The target is an EfeO-type cupredoxin-like domain-containing protein from a Thermoleophilaceae bacterium.

Target sequence: MPLQITGVITDRSVTISPDGFGAGPVVITIANETKDSHTLTLEGPRVSERVGPINPADTAAIQKTLPEGEYTVTTATANDEGDIDPGKIKVGPERESGSGELLLP

Starting nanobody, numbered sequentially like the target: QVKLEESGGGSVQAGGSLRLSCAASGHTSNAIAMGWFRQVPGKEREGVARILIAIGRPWYADSVRDRFTISQDNAKNTVYLQMNSLKLEDTAIYYCTLSLLTLSGGPVTATVWGQGTQVTVSS

Every structure and every effect on binding described here is predicted by computation, not measured.

## Position 108

Q: What does V108→I in the binder's CDR3 do?

A: It ranks about level with the starting design, which remains the reference. V108 rests against target A61, whereas isoleucine only grazes it, so the extra carbon brings no evident benefit.

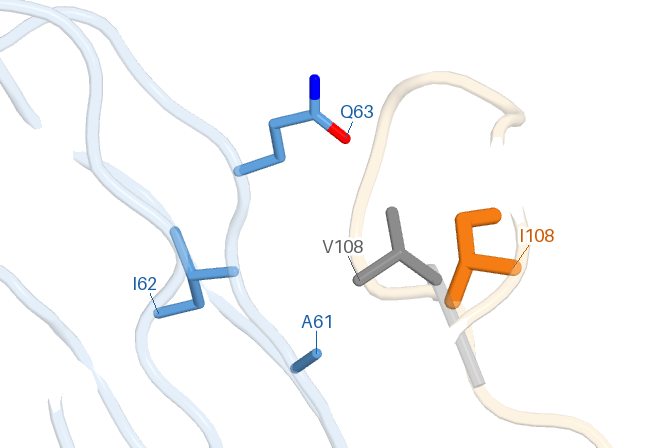
V108→I beside target A61, I62 and Q63, with the old side chain gray, the new one orange and target residues blue. Dashes in these pictures mark polar contacts in a single prediction; the discussion ignores those that don't recur across predictions.

## Position 104

Q: How does S104→T in CDR3 fare?

A: The modelled interface is essentially unchanged, and the reference stays. Neither side chain keeps a lasting contact with the target, which probably explains why the added methyl group matters little.

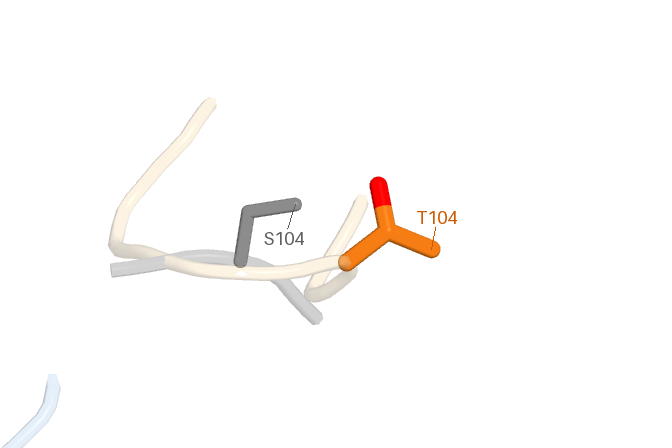
S104→T, with no target residue near enough to draw.

## Positions 57, 101 and 104

Q: What happens with R57→K in CDR2, plus L101→F and S104→P in CDR3?

A: The variant ranks lower and is dropped. In the reference, binder R57 lies against target V8 and forms a salt bridge with target E33, while binder L101 meets target V27. The variant cannot be placed reliably on the target. Lysine keeps the charge but lacks arginine's flat guanidinium group, which may matter, though any of the substitutions could be responsible.

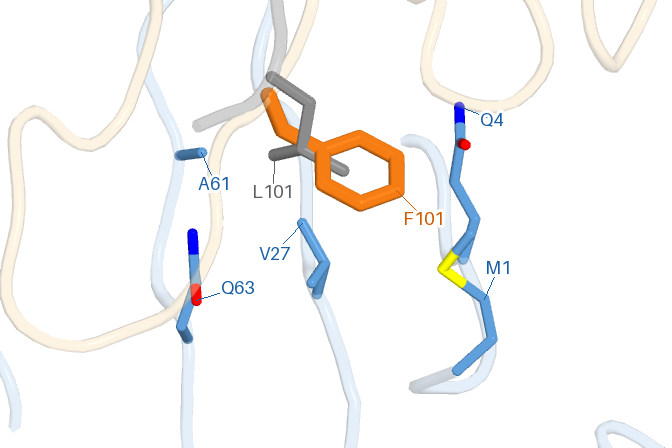
L101→F near target Q4, V27, A61 and Q63.

## Positions 50, 57 and 101

Q: What about R50→K and R57→T in CDR2, with L101→R?

A: These are expected to hurt, and the reference stands. Both original arginines pair with target E33, so the variant alters both salt bridges while putting a charge where leucine met target V27. No dependable binding arrangement emerges, and the effects cannot be separated.

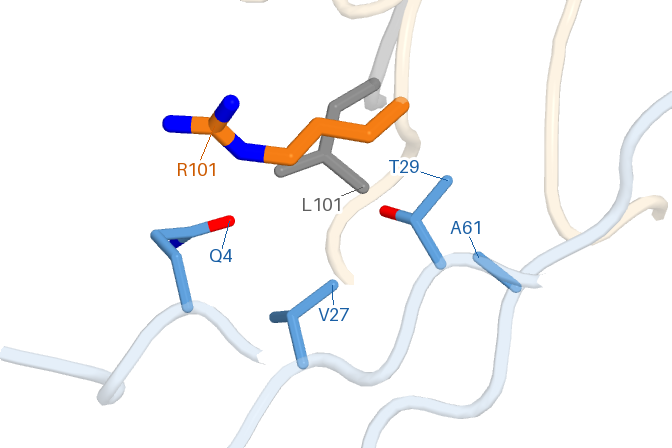
L101→R near target Q4, V27, T29 and A61, with the variant overlaid on the reference's pose.

## Positions 58, 101 and 104

Q: How do P58→I in CDR2, L101→D and S104→L perform together?

A: The modelled interface deteriorates, so none is kept. Binder P58 only brushes target E33, S104 has no steady partner, and L101 touches target V27. Aspartate is a poor chemical match for valine, but the variant's position is too uncertain to confirm that as the cause.

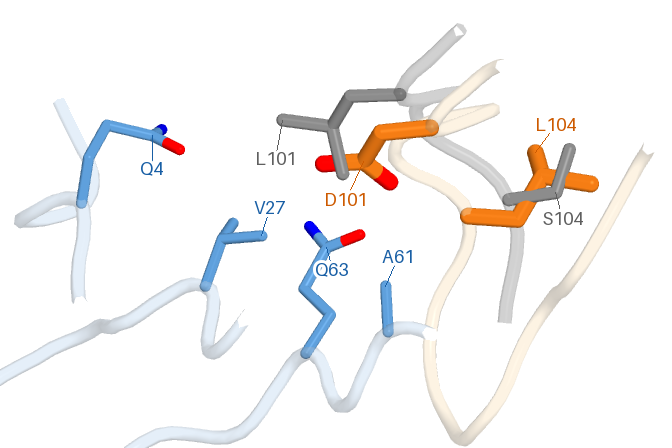
L101→D and S104→L near target Q4, V27, A61 and Q63.

## Positions 58, 101 and 104 again

Q: And P58→D, L101→V and S104→R?

A: This variant is predicted to bind better and becomes the reference. Valine preserves the hydrophobic contact with target V27, binder D58 skims target E33 as proline did, and R104 finds no lasting partner. These nearly unchanged contacts do not explain the gain.

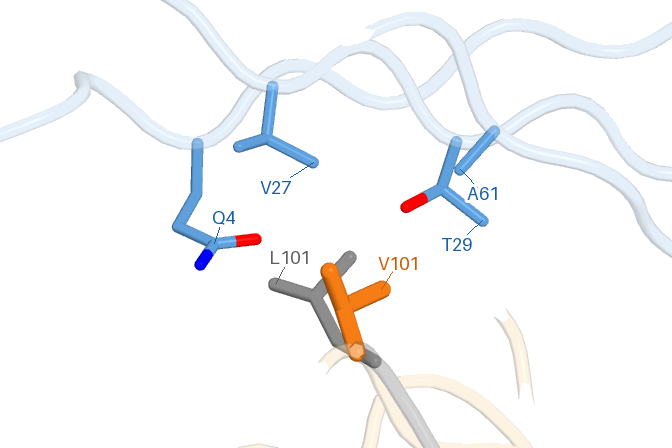
L101→V near target Q4, V27, T29 and A61.

## Position 50

Q: What follows from R50→Y alone?

A: The variant ranks far lower and is discarded. Tyrosine cannot reproduce arginine's salt bridge with target E33, and no trustworthy complex is found. This suggests that the charge pair helps anchor the binder, although the ring may also fit badly.

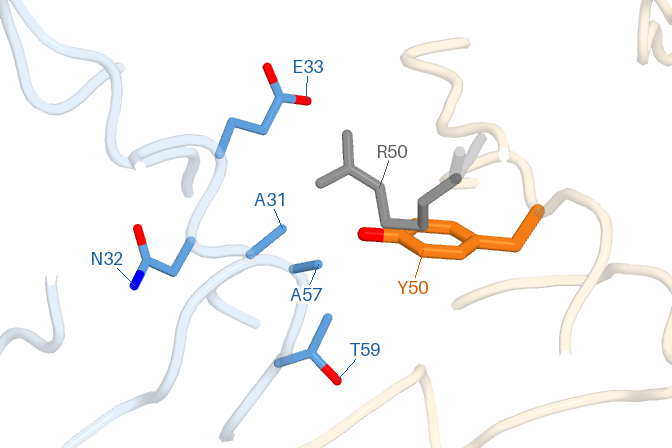
R50→Y near target A31, N32, E33, A57 and T59.

## Position 109

Q: How does T109→I in CDR3 affect the design?

A: The modelled interface improves, and I109 is carried forward. Both residues sit against target A60 and A61. Isoleucine keeps threonine's branched shape but replaces its hydroxyl with hydrocarbon, which plausibly suits two alanines better.

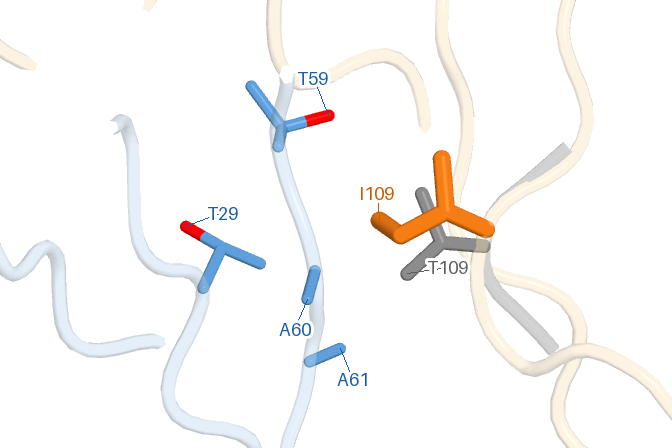
T109→I near target T29, T59, A60 and A61.

## Positions 55, 103 and 108

Q: What comes of I55→S in CDR2, with L103→I and V108→R in CDR3?

A: The variant is predicted to bind much worse and is set aside. In the reference, I55 covers target T6, L103 lightly touches target P2, V27 and Q63, and V108 meets target A61. Shrinking one hydrophobic side chain and charging another could each be costly, but with no reliable placement the blame stays unassigned.

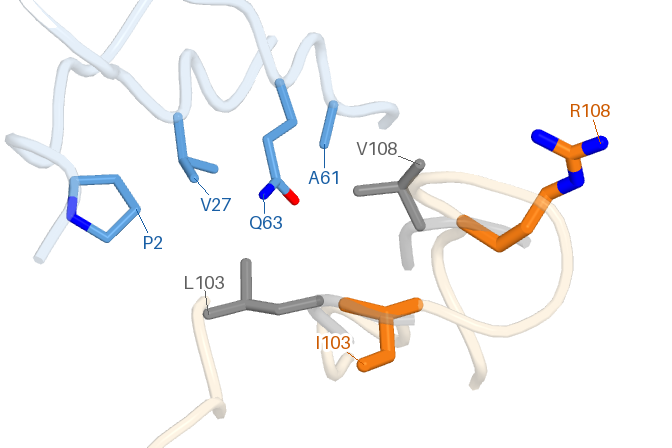
L103→I and V108→R near target P2, V27, A61 and Q63.

## Position 99

Q: What is the effect of S99→E in CDR3?

A: It is expected to hurt greatly, so serine stays. S99, hydrogen-bonded to target T59 in the starting design, only grazes it in the reference. The glutamate variant has no well-defined position on the target. One possible reason is repulsion from target D58, the acidic neighbor of T59.

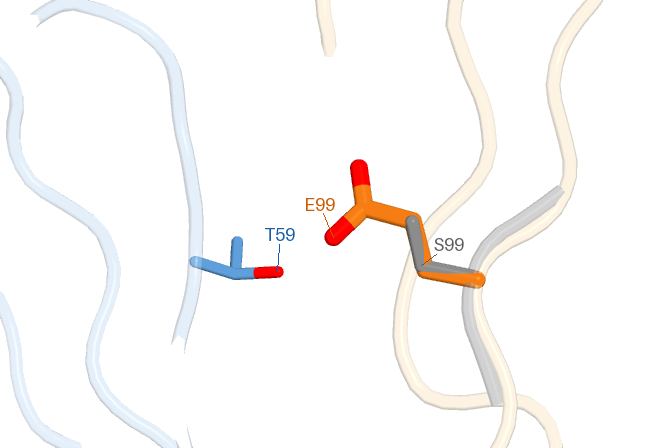
S99→E beside target T59, with the variant overlaid on the reference's pose.

## Positions 50, 57 and 108

Q: How do R50→K, R57→K and V108→T fare together?

A: The modelled interface deteriorates sharply, and the reference is retained. The arginines bridge to target E33, R57 also contacts target V8, and V108 touches target A61. Both positive charges survive, yet no convincing complex forms. Arginine's shape and hydrogen bonding may therefore matter, though the polar T108 could also contribute.

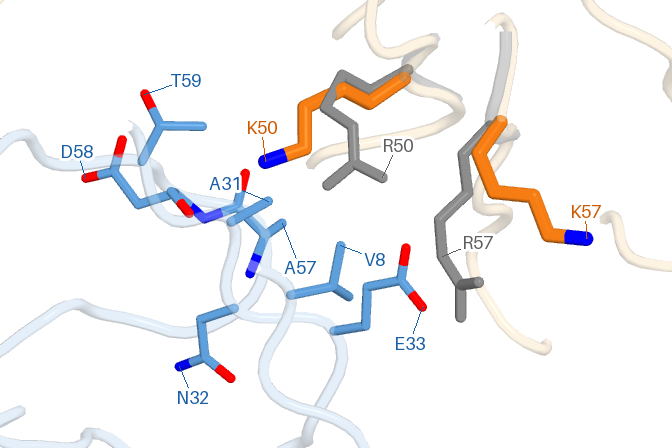
R50→K and R57→K near target V8, A31, E33 and A57, with the variant overlaid on the reference's pose.

## Position 100

Q: What does L100→R in CDR3 change?

A: The ranking hardly moves, and the substitution is not adopted. Neither residue holds a contact with the target, which may be why such different chemistry is tolerated. Binder P107 gains a contact with target A61, without a clear benefit.

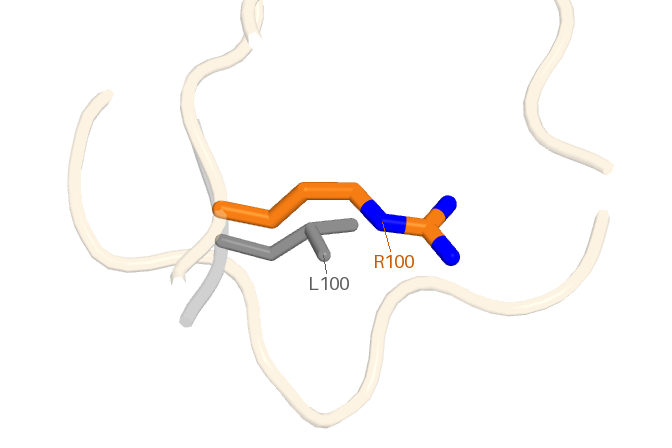
L100→R, with no target residue within drawing range.

## Position 52

Q: What happens with L52→G in CDR2?

A: The variant ranks far below the reference and is rejected. Leucine rests on target A31, while glycine has no side chain to offer, and the binder's placement becomes uncertain. Lost hydrophobic packing is a likely cause, perhaps with added backbone flexibility.

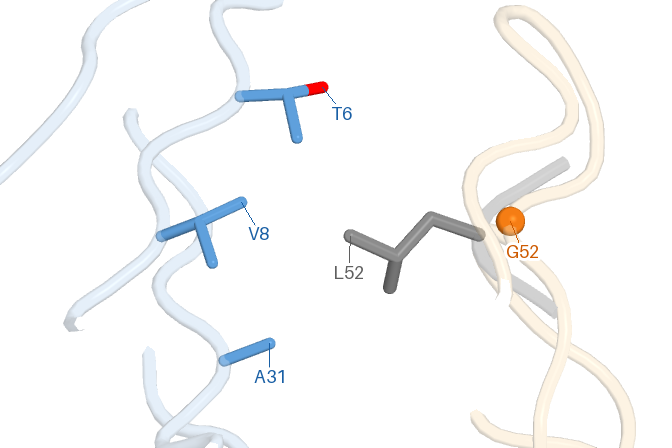
L52→G near target T6, V8 and A31, with the variant overlaid on the reference's pose.

## Position 59

Q: How does W59→Y in CDR2 perform?

A: Much worse binding is predicted, so tryptophan remains. Its double ring lies against target E33 and A57, whereas the tyrosine variant yields no reliable arrangement. A smaller, more polar aromatic side chain probably cannot cover the same surface.

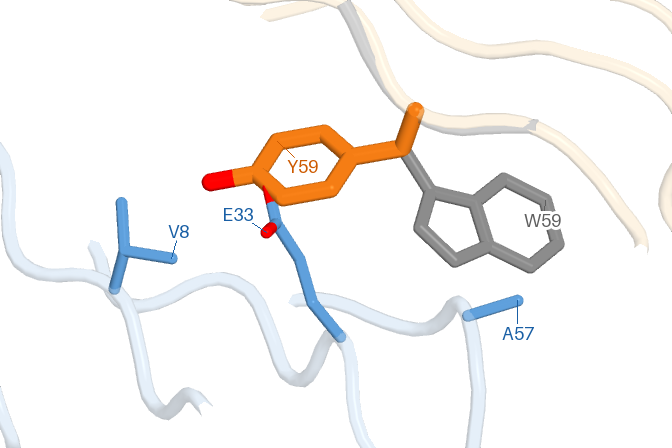
W59→Y near target V8, E33 and A57, with the variant overlaid on the reference's pose.

## Position 58

Q: What does D58→P, restoring the binder's original residue, do?

A: It ranks higher and gives the new reference. Either residue only skims target E33, but CDR3 contacts shift: L103 settles against target V27 and P107 against target A61, while I109 loses A61. Proline may steady CDR2 or remove an unfavorable charge near E33. The earlier gain that included P58→D thus probably came from its companion substitutions.

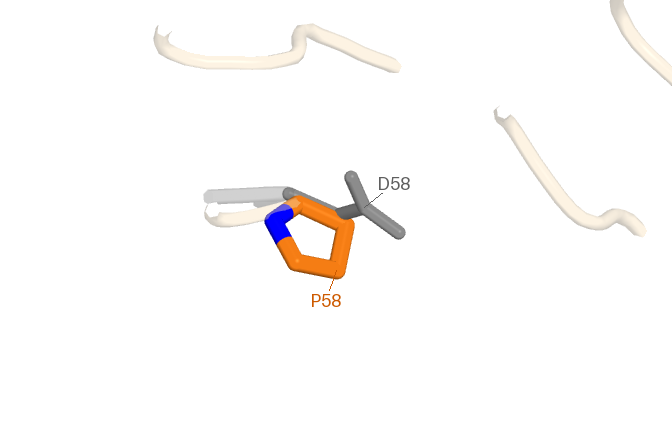
Binder D58→P, with no target residue close enough to show.

## Positions 54, 99 and 110

Q: What about A54→K in CDR2, with S99→K and A110→I in CDR3?

A: Together they are expected to help, and all three enter the reference. A54 only brushed target T6, whereas K54 reaches target Q4. S99 had no steady contact by this stage, but K99 forms a salt bridge with target D58. Position 110 stays without a partner.

Elsewhere, the backbone of binder A31 hydrogen-bonds to target Q4, binder I32 meets target T59, and I109 regains target A61. The new charge pair fits the poor result with glutamate at 99, but no variant isolates its contribution.

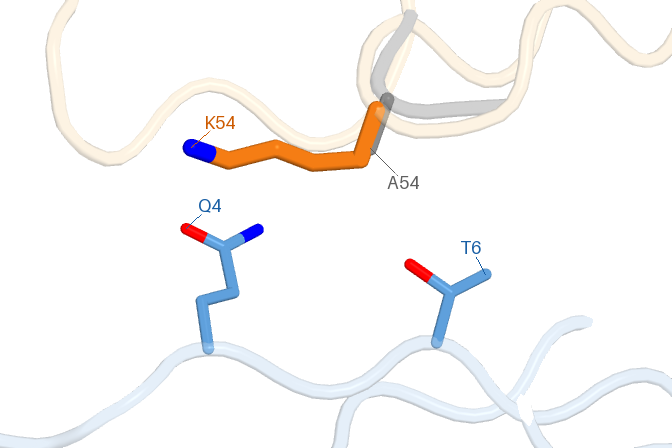
A54→K near target Q4 and T6.

## Position 57

Q: What results from R57→Y alone?

A: The modelled interface deteriorates severely, and R57 is kept. Arginine both packs against target V8 and E33 and pairs with the charge of E33. Tyrosine could offer packing but no salt bridge, and the variant cannot be positioned with confidence. The site appears to need both properties.

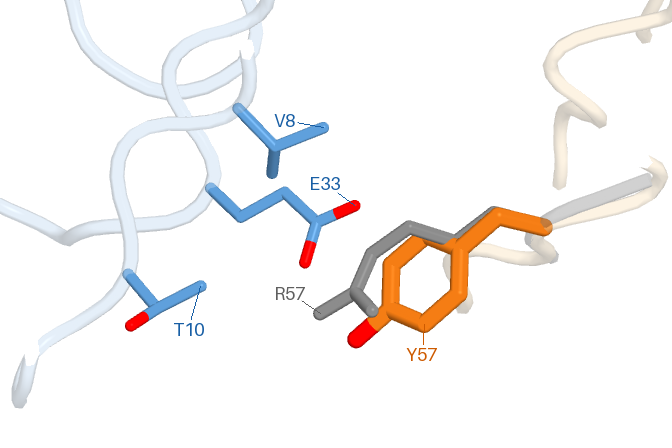
R57→Y near target V8, T10 and E33, with the variant overlaid on the reference's pose.

## Positions 30, 31 and 101

Q: How do N30→S and A31→N in the binder's CDR1, with V101→Y, compare?

A: Predicted binding is about the same, so the reference holds. Position 30 still grazes target Q4, and position 31 keeps its hydrogen bond to Q4, which uses the backbone rather than the side chain. V101 only lightly touches target V27, T29 and A61, while Y101 lies against Q4, V27 and T29. That fuller contact brings no net gain in this combination.

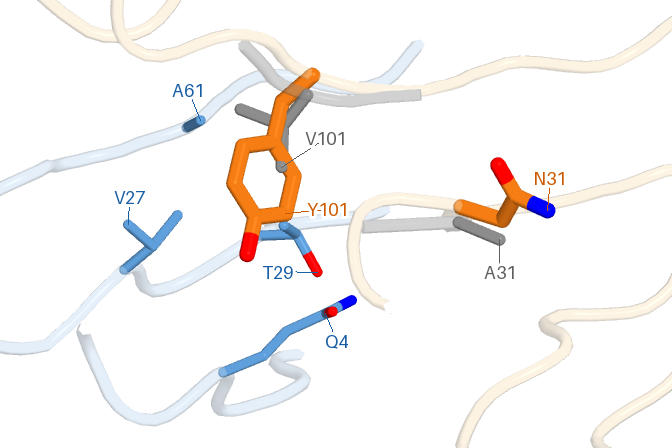
V101→Y and binder A31→N near target Q4, V27, T29 and A61.

## The final design and what the target favors

The best design overall carries A54→K, S99→K, L101→V, S104→R, T109→I and A110→I. It ranks far higher than the start, and its interface is predicted with confidence.

Final sequence: QVKLEESGGGSVQAGGSLRLSCAASGHTSNAIAMGWFRQVPGKEREGVARILIKIGRPWYADSVRDRFTISQDNAKNTVYLQMNSLKLEDTAIYYCTLKLVTLRGGPVIITVWGQGTQVTVSS

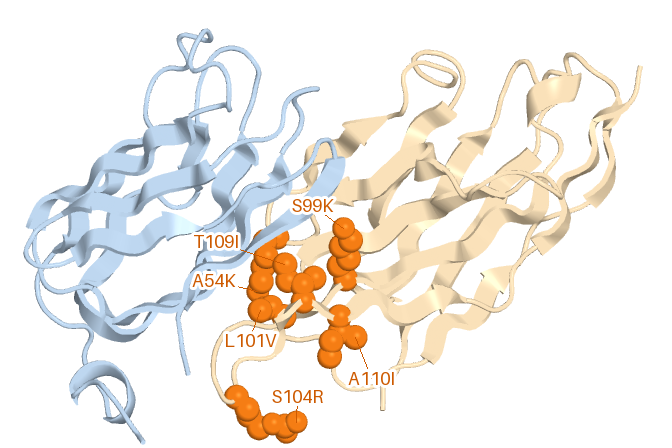
The final complex, with the target pale blue, the binder pale orange and side chains that differ from the start as orange spheres.

Above all, the predictions favor keeping the binder's CDR2 core: R50 and R57 paired with target E33, L52 on target A31, and W59 across target E33 and A57. A single substitution at each is expected to hurt badly, and no variant with lysine at 50 or 57 holds up. Around this core, binder I55 covers target T6 and framework D62 pairs with target K35, though neither is tested alone.

Along the target's strands, the models favor hydrophobic side chains. Binder I109 lies over target T59, A60 and A61, and is the one new residue shown to help by itself. Binder I32 meets target T29 and T59, L103 meets P2, V27 and Q63, and P107 meets A61 through Q63. Lysines at binder 99 and 54, reaching target D58 and Q4, are favored as part of a group. Binder positions 100 and 104 make no steady contact and appear more tolerant.

The predictions argue against acidic residues at binder 58 and 99, against removing the side chain at 52, and against tyrosine in place of R50, R57 or W59.